# Mutating a minibinder against a bacterial anti-sigma factor antagonist

The target is a bacterial anti-sigma factor antagonist.

Target sequence: MTKANLVIQSIREVTVVNFEDSSILDTLQIQTIGDALYDLVDNRNCRKLILDFSKVRFLSSSALGMLITLRKKAAAIKGELTICSMRDDLRKVFTISRLDKLFNFYKNEEEALNAFGVIGI

Starting binder: NKEEELFKIVIEAIDKDGKNFEKYVEKFEKIFNKLSKKEKKIILDLLMVFLVYLLENEPLSEKQIKVAVKLLMILTYFEVELEIEEEKEQ

Backbone model:
């Protein structure tokens, strides 16, 4: 398996994930990203996750399925998944498909961190 | 009735882990295309809300999640097509 193109940082108890790919479309790519993110929840007990989409322009339905699986995994350990910095056109895909109801969206990492109670950084 | 058949098709497509997915879409379209525009809008909203409910509340496998999301995207496409058709009629 190739290594996922992610930057993962810890700030207090919050895990911040930056996607480095502009397109998350390919089946193998999505599996690789998913395995890396699932490992954070399943094996590393990361309960507070911020997914930063600032570089992402395109998502496939398989990528959306991966995000929903990750959401369910986080919920199972009483954690929470949040999304930030998502382009307006991608955000509209969530809204028109009604998937927006499954996620919390923030403008940027600072606002997402504030929502987790990480203030004054 | 037609609404029950459309729900059944969606449920079966998910239950079969997407096996023969294109056949389920064809069955869906056959029945869906017989509906009025008003009926299409109502059933699309009901099915999309239902799919999100399943994704939120049911213990779906990863394969079933993928199928439910694919169906949701197809239904979204149908909804957008109806909106475009309505705009042209105005």
């Amino acid at each position: 398996m190739t290594k996922a193109n992610l930057v993962i940082q810890s700030i207090r108890e919050v895990t911040v994930v930056n996607f480095e790919d502009s397109s998350i479309l390919d089946t193998l790519q999505i599996q690789t990203i998913g395995d890396a993110l699932y490992d954070l929840v399943d094996n590393r007990n990361c309960r507070k996750l911020i997914l930063d989409f600032s570089k992402v322009r395109f998502l496939s339905s398989s990528a959306l399925g991966m995000l929903i699986t990750l959401r369910k995994k986080a919920a199972a350990i009483k954690g929470e998944l949040t999304i930030c910095s998502m382009r307006d056109d991608l955000r509209k895909v969530f809204t028109i498909s009604r998937l927006d109801k499954l996620f919390n969206f923030y403008k940027n990492e600072e606002e997402a961190l504030n929502a987790f109670g990480v203030i004054g950084i | 009735n037609k609404e029950e058949e459309l729900f059944k098709i969606v449920i079966e497509a998910i239950d079969k882990d997407g096996k023969n997915f294109e056949k389920y879409v064809e069955k869906f379209e056959k029945i869906f295309n017989k509906l009025s525009k008003k009926e299409k809008k109502i059933i699309l909203d009901l099915l999309m809300v239902f799919l999100v409910y399943l994704l939120e509340n049911e213990p779906l496998s990863e394969k079933q999640i993928k199928v439910a999301v694919k169906l949701l995207m197809i239904l979204t496409y149908f909804e957008v097509e109806l909106e475009i058709e309505e705009e042209k009629e105005q």

All structures and binding effects described here are computed, and none has been measured.

## Round 1: M73F/E79L

In the binder's fourth helix, M73 rests against the target's L64 and E79 forms a salt bridge with its R98. How does M73F/E79L affect the thermodynamic favourability of binding?

Prediction: It goes down sharply. F73 reaches the target's S61, L64 and V93, but L79 makes no lasting contact and the binder's V69 loses L64. The rigid ring may fit poorly, though its effect cannot be separated from the lost salt bridge. The starting design remains the current lead.

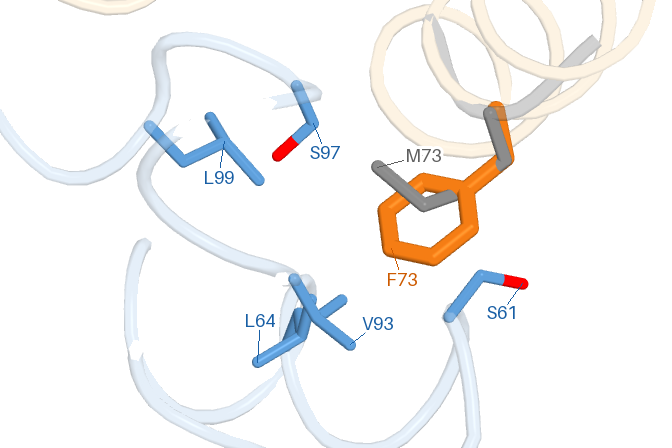
M73F beside the target's S61, L64, V93, S97 and L99, with the old side chain gray, the new one orange and target residues blue, as in all close-ups. These views use one predicted model apiece and draw its polar contacts as dashes; the text goes by what most predictions agree on, which may be fewer bonds.

## Round 2: V49N/N57K

V49 and N57, in the binder's third helix, have no stable hold on the target. Is binding weaker or stronger with V49N/N57K?

Prediction: Stronger. N49 hydrogen-bonds to the target's R98 and K57 grazes its K72, while the binder's V69 loses L64. An amide plausibly suits the arginine better than valine does, but neither mutation is tested alone. This becomes the current lead.

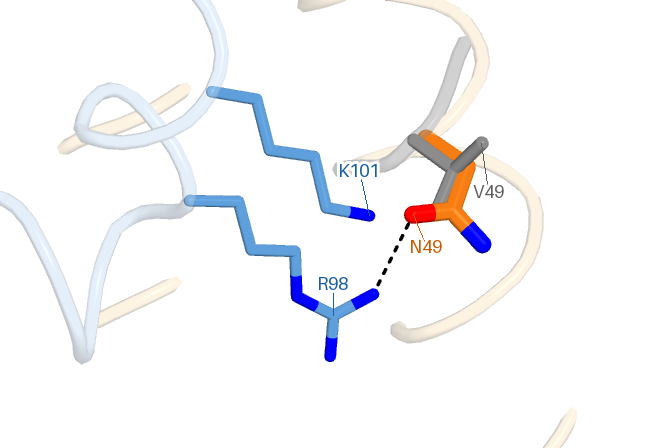
V49N with the target's R98 and K101.

## Round 3: M48Y/E56Q

In the third helix, M48 lies against the target's S97 and R98, and E56 against its L102. Is the M48Y/E56Q variant better, worse or a tie?

Prediction: Far worse. The binder cannot be placed reliably on the target, so there are no contacts to interpret. Added bulk at 48, lost charge at 56, or both could be responsible. Both mutations are dropped.

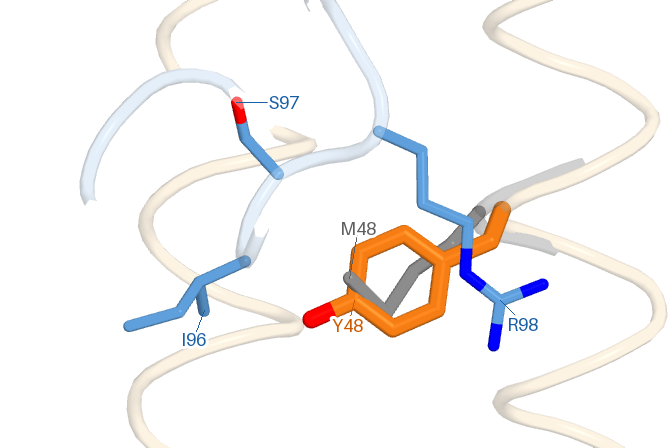
M48Y with the target's I96, S97 and R98.

## Round 4: E58R

The binder's loop residue E58 makes a backbone hydrogen bond to the target's K72. What effect does E58R have on binding?

Prediction: None. R58 keeps the bond, and a backbone interaction probably depends little on side-chain charge. The current lead is unchanged.

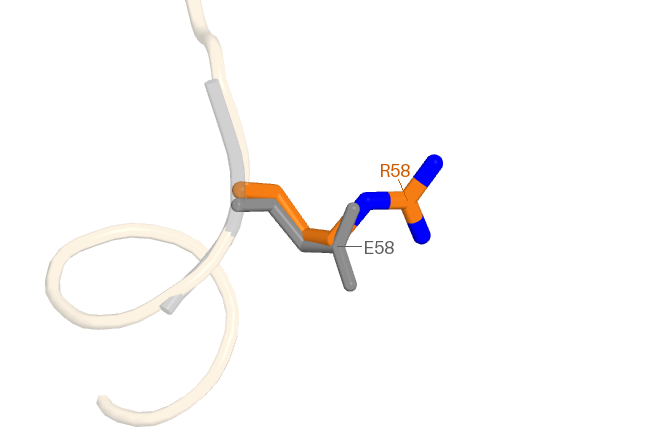
E58R, with no target residue near enough to draw.

## Round 5: N49D

The binder's N49 hydrogen-bonds to the target's R98. What does N49D do to the favourability of binding?

Prediction: It is essentially unaffected. D49 forms salt bridges with the target's R98 and K101, but the cost of drawing charged groups out of water may cancel their benefit. N49 stays.

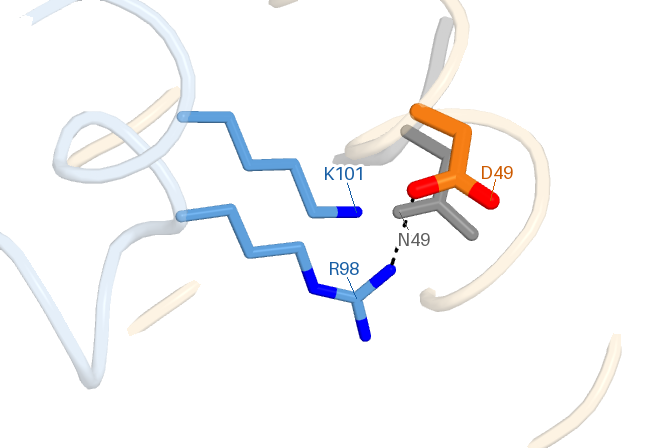
N49D with the target's R98 and K101.

## Round 6: E56D

In the current lead, E56 touches the target's L102 but lacks the salt bridge to R71 that it had at the start. Does E56D make binding weaker or stronger?

Prediction: Stronger. D56 bridges to R71 and still touches L102. The shorter side chain probably positions its carboxylate better and gives up less flexibility on binding. E56D joins V49N/N57K in the current lead.

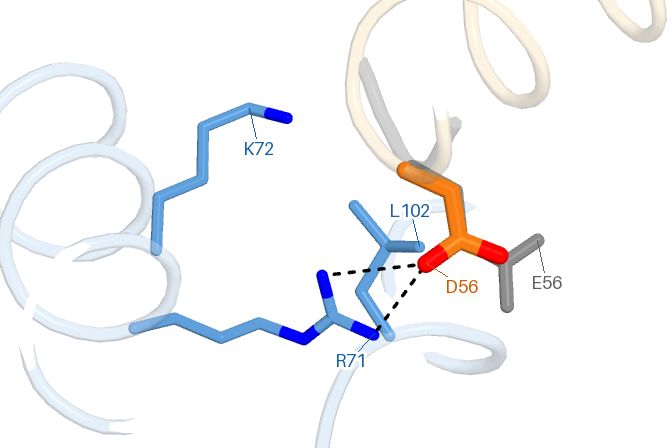
E56D with the target's R71, K72 and L102.

## Round 7: M73T

The binder's M73 now sits against the target's L64 and S97. Which tag fits M73T: better, worse or tie?

Prediction: Worse. T73 only brushes the target's S61. The binder's E62 also loses a hydrogen bond to Y38, and its T76 loses contact with S97. Threonine seems too short to fill the space that flexible methionine occupies, so M73 stays.

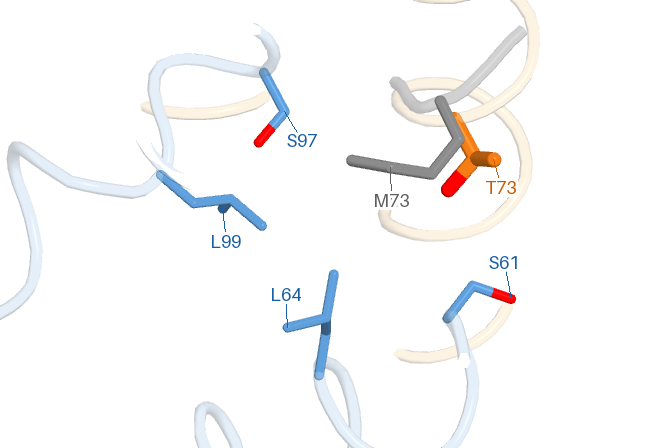
M73T with the target's S61, L64, S97 and L99.

## Round 8: E79R

The binder's E79 pairs with the positive charge of the target's R98. Which verdict describes the effect of E79R on binding?

Prediction: None. R79 puts a like charge near R98, yet the design fares about the same. The side chain may be exposed enough for water to screen both attraction and repulsion. E79 is retained.

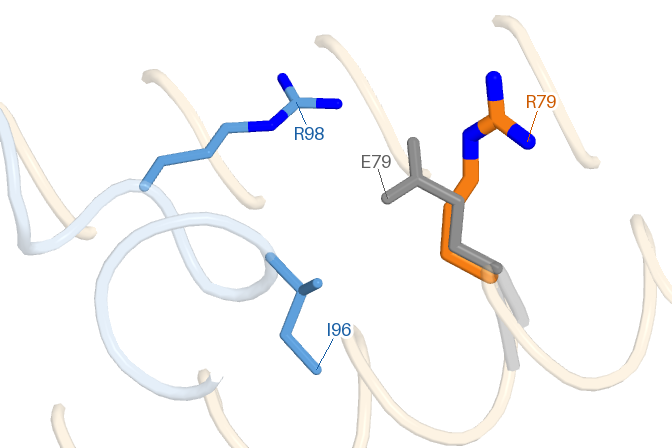
E79R with the target's I96 and R98.

## Round 9: M48Q

The binder's M48 nestles against the target's S97 and R98. How does the favourability of binding respond to M48Q?

Prediction: It hardly moves. Q48 lies along R98 and hydrogen-bonds to it, but no longer meets S97. The binder's N49 and E62 lose their hydrogen bonds to R98 and Y38. Glutamine, similar in size to methionine, appears to trade interactions evenly and is not adopted.

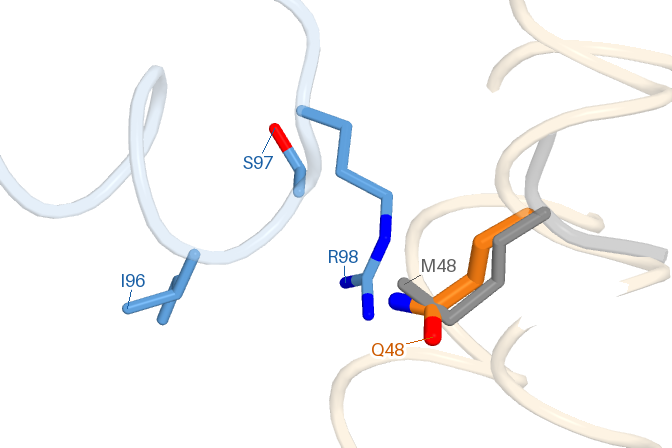
M48Q with the target's I96, S97 and R98.

## Round 10: K37M

K37, in the binder's third helix, does not engage the target. Is binding weaker or stronger with K37M?

Prediction: Neither. M37 also stays clear of the target, so the lost charge presumably matters little. The current lead stands.

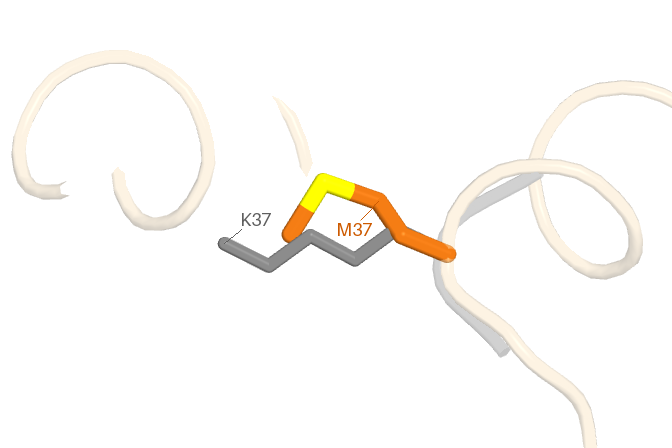
K37M, with no target residue close enough to show.

## Round 11: E58M

The binder's E58 holds the target's K72 through a backbone hydrogen bond. Does E58M rate as better, worse or a tie?

Prediction: A tie. The bond survives, as it does with arginine, again suggesting that the side chain is secondary. The binder's N49 switches from R98 to K101, E62 loses Y38 and M73 loses S97, all at no evident cost. E58 stays.

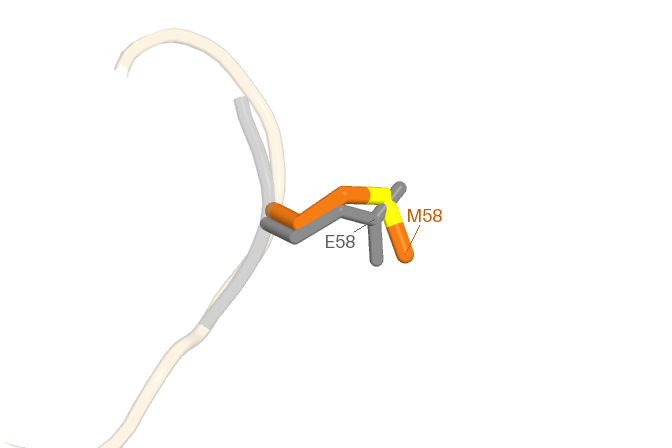
E58M, with no target residue within drawing range.

## Round 12: N1S/F32Y

Neither N1, at the binder's tip, nor F32, in its second helix, has a lasting target contact. What is the consequence of N1S/F32Y for binding?

Prediction: None. S1 and Y32 also remain off the interface, which probably explains the tie. Neither is kept.

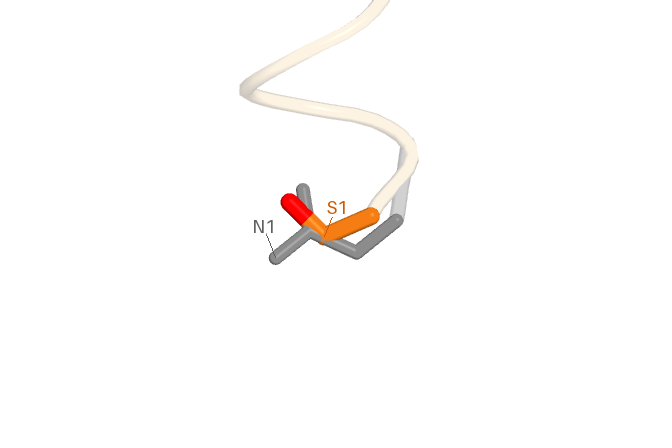
N1S, with no target residue near enough to appear.

## Round 13: L55Y/M73S

In the third helix, L55 leans on the target's I68 and makes a backbone hydrogen bond to its K72. The binder's M73 meets L64 and S97. How does L55Y/M73S affect the favourability of binding?

Prediction: It goes down steeply. Y55 keeps leucine's contacts and adds the target's L99 and L102, while S73 just skims S61. The binder's I65 loses K72, E62 loses Y38 and N49 shifts from R98 to K101. Shortening residue 73 likely hurts, as in round 7, but tyrosine may also crowd the interface. Both mutations are discarded.

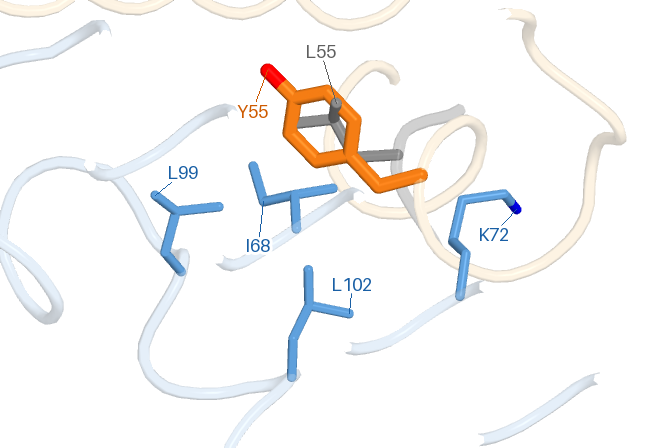
L55Y with the target's I68, K72, L99 and L102.

## Round 14: L72Y

L72, in the binder's fourth helix, fits against the target's S97 and L99. Is the L72Y binder weaker or stronger?

Prediction: Much weaker. No dependable bound arrangement emerges. An aromatic ring may be too large for the space leucine fills, although there are no contacts to confirm this. L72 stays.

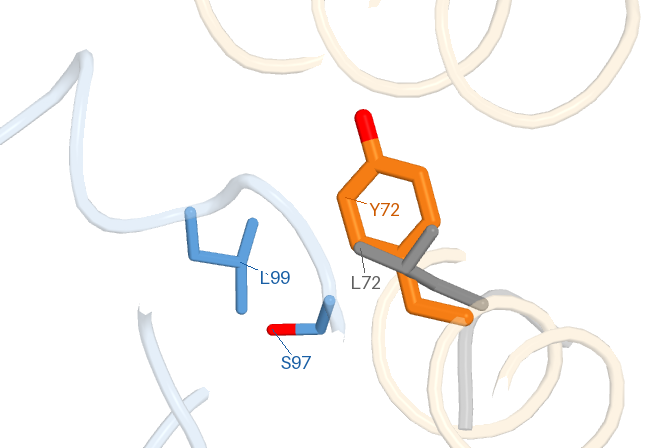
L72Y with the target's S97 and L99.

## Round 15: V67T/F78L

V67 and F78 belong to the binder's fourth helix but form no persistent target contacts. Is V67T/F78L better, worse or a tie?

Prediction: A tie. T67 and L78 do not engage the target either, and the binder's M73 loses S97 without apparent penalty. The current lead is retained.

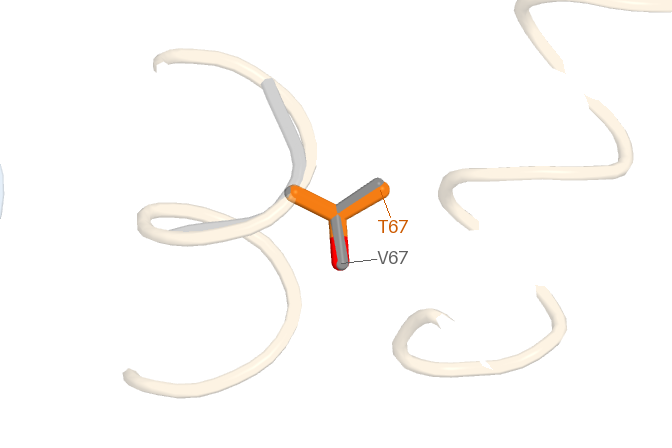
V67T, with no target residue close enough to draw.

## Round 16: L72F

The binder's L72 is seated against the target's S97 and L99. What verdict sums up the effect of L72F on binding?

Prediction: Decline, and a large one. F72 touches the same residues, but the neighbouring M73 loses both L64 and S97. The binder's V52 gains K101, L55 gains L102 and N49 moves from R98 to K101, suggesting that the ring shifts the whole fit. Phenylalanine lacks tyrosine's hydroxyl, so bulk or shape is the likely shared problem. L72 is kept.

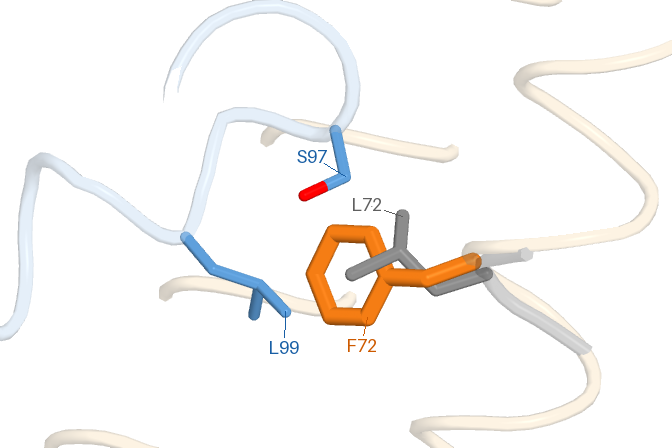
L72F with the target's S97 and L99.

## Round 17: E4M/M48Q

E4, in the binder's first helix, is off the interface, while M48 contacts the target's S97 and R98. What happens to the favourability of binding with E4M/M48Q?

Prediction: It stays about level. M4 finds no partner, and Q48 again lies along R98 and hydrogen-bonds to it. The binder's N49 turns from R98 to K101, and E62 loses Y38. This resembles M48Q alone, so E4M appears neutral. Neither is carried forward.

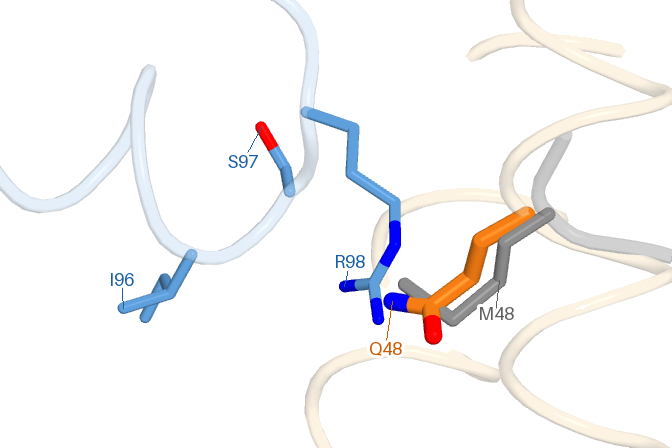
M48Q with the target's I96, S97 and R98.

## Round 18: D15A/E79Y

D15, in the binder's first helix, has no regular partner on the target, while E79 bridges to the target's R98. Does D15A/E79Y make binding weaker or stronger?

Prediction: Neither. A15 stays off the interface, Y79 only glances off R98, and the binder's E62 loses Y38. The salt bridge again looks dispensable. The current lead holds.

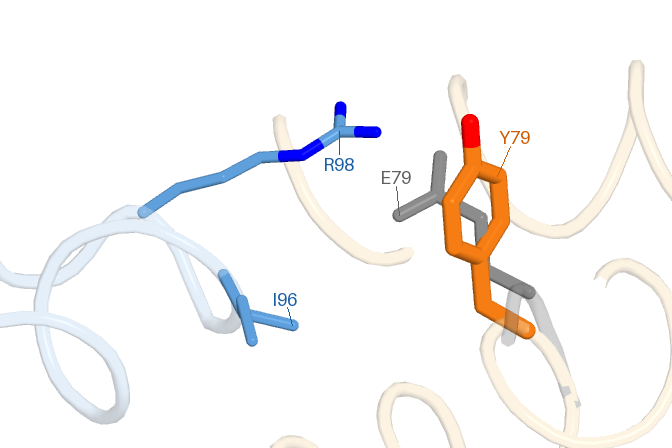
E79Y with the target's I96 and R98.

## Round 19: E79S

The binder's E79 forms a salt bridge with the target's R98. Would you tag E79S as better, worse or a tie?

Prediction: A tie. S79 has no lasting target contact, perhaps unmissed because other binder residues already engage R98. With arginine, tyrosine and serine all tolerated, M73F becomes the likelier cause of the loss in round 1, though it is never tested alone. E79 stays.

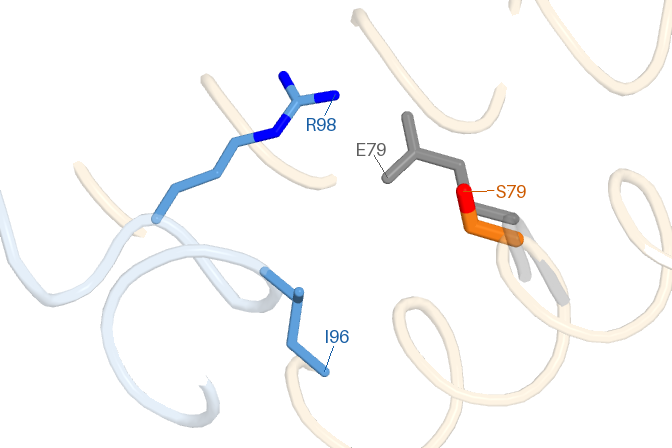
E79S with the target's I96 and R98.

## The final design: V49N/E56D/N57K

The best design is the lead from round 6. It has a confidently modelled interface and is predicted to bind far better than the starting design.

Final binder: NKEEELFKIVIEAIDKDGKNFEKYVEKFEKIFNKLSKKEKKIILDLLMNFLVYLLDKEPLSEKQIKVAVKLLMILTYFEVELEIEEEKEQ

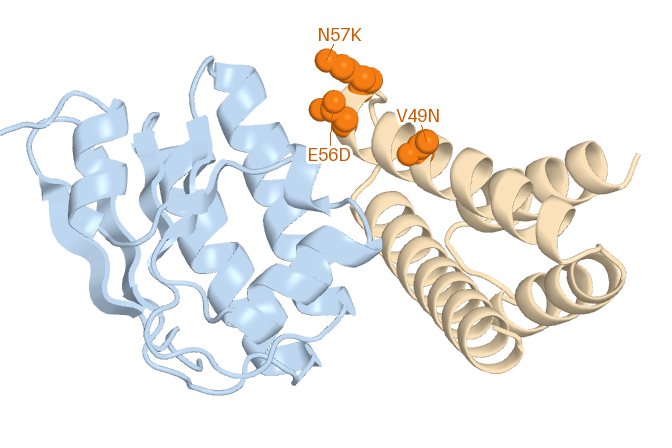
The final complex, with the target pale blue, the binder pale orange and the side chains that differ from the start shown as orange spheres.

## What does this target want from a binder?

The predictions favour closely fitted, nonaromatic hydrophobic side chains in the binder's fourth helix: leucine at 72 against the target's S97 and L99, and methionine at 73 against its L64 and S97. The binder's V52, L55, I65, V69 and T76 extend this surface, though none is mutated alone.

Around that core, the predictions favour acidic or polar partners for the target's basic residues. Aspartate at binder position 56, paired with R71, is the only improvement traced to one mutation. Near the target's R98, position 49 takes asparagine or aspartate and position 48 takes methionine or glutamine, while D45 supplies a salt bridge that goes untested. Positions 58 and 79 accept very different side chains, and the mutations tried away from the interface in the first and second helices bring no predicted gain.

The predictions argue against aromatic rings at 72 and short polar residues at 73. Rings at 48, 55 and 73 are also suspect, although each appears only alongside another mutation. Extra contacts or salt bridges do not by themselves ensure stronger predicted binding, so preserving the fit at 72 and 73 comes first.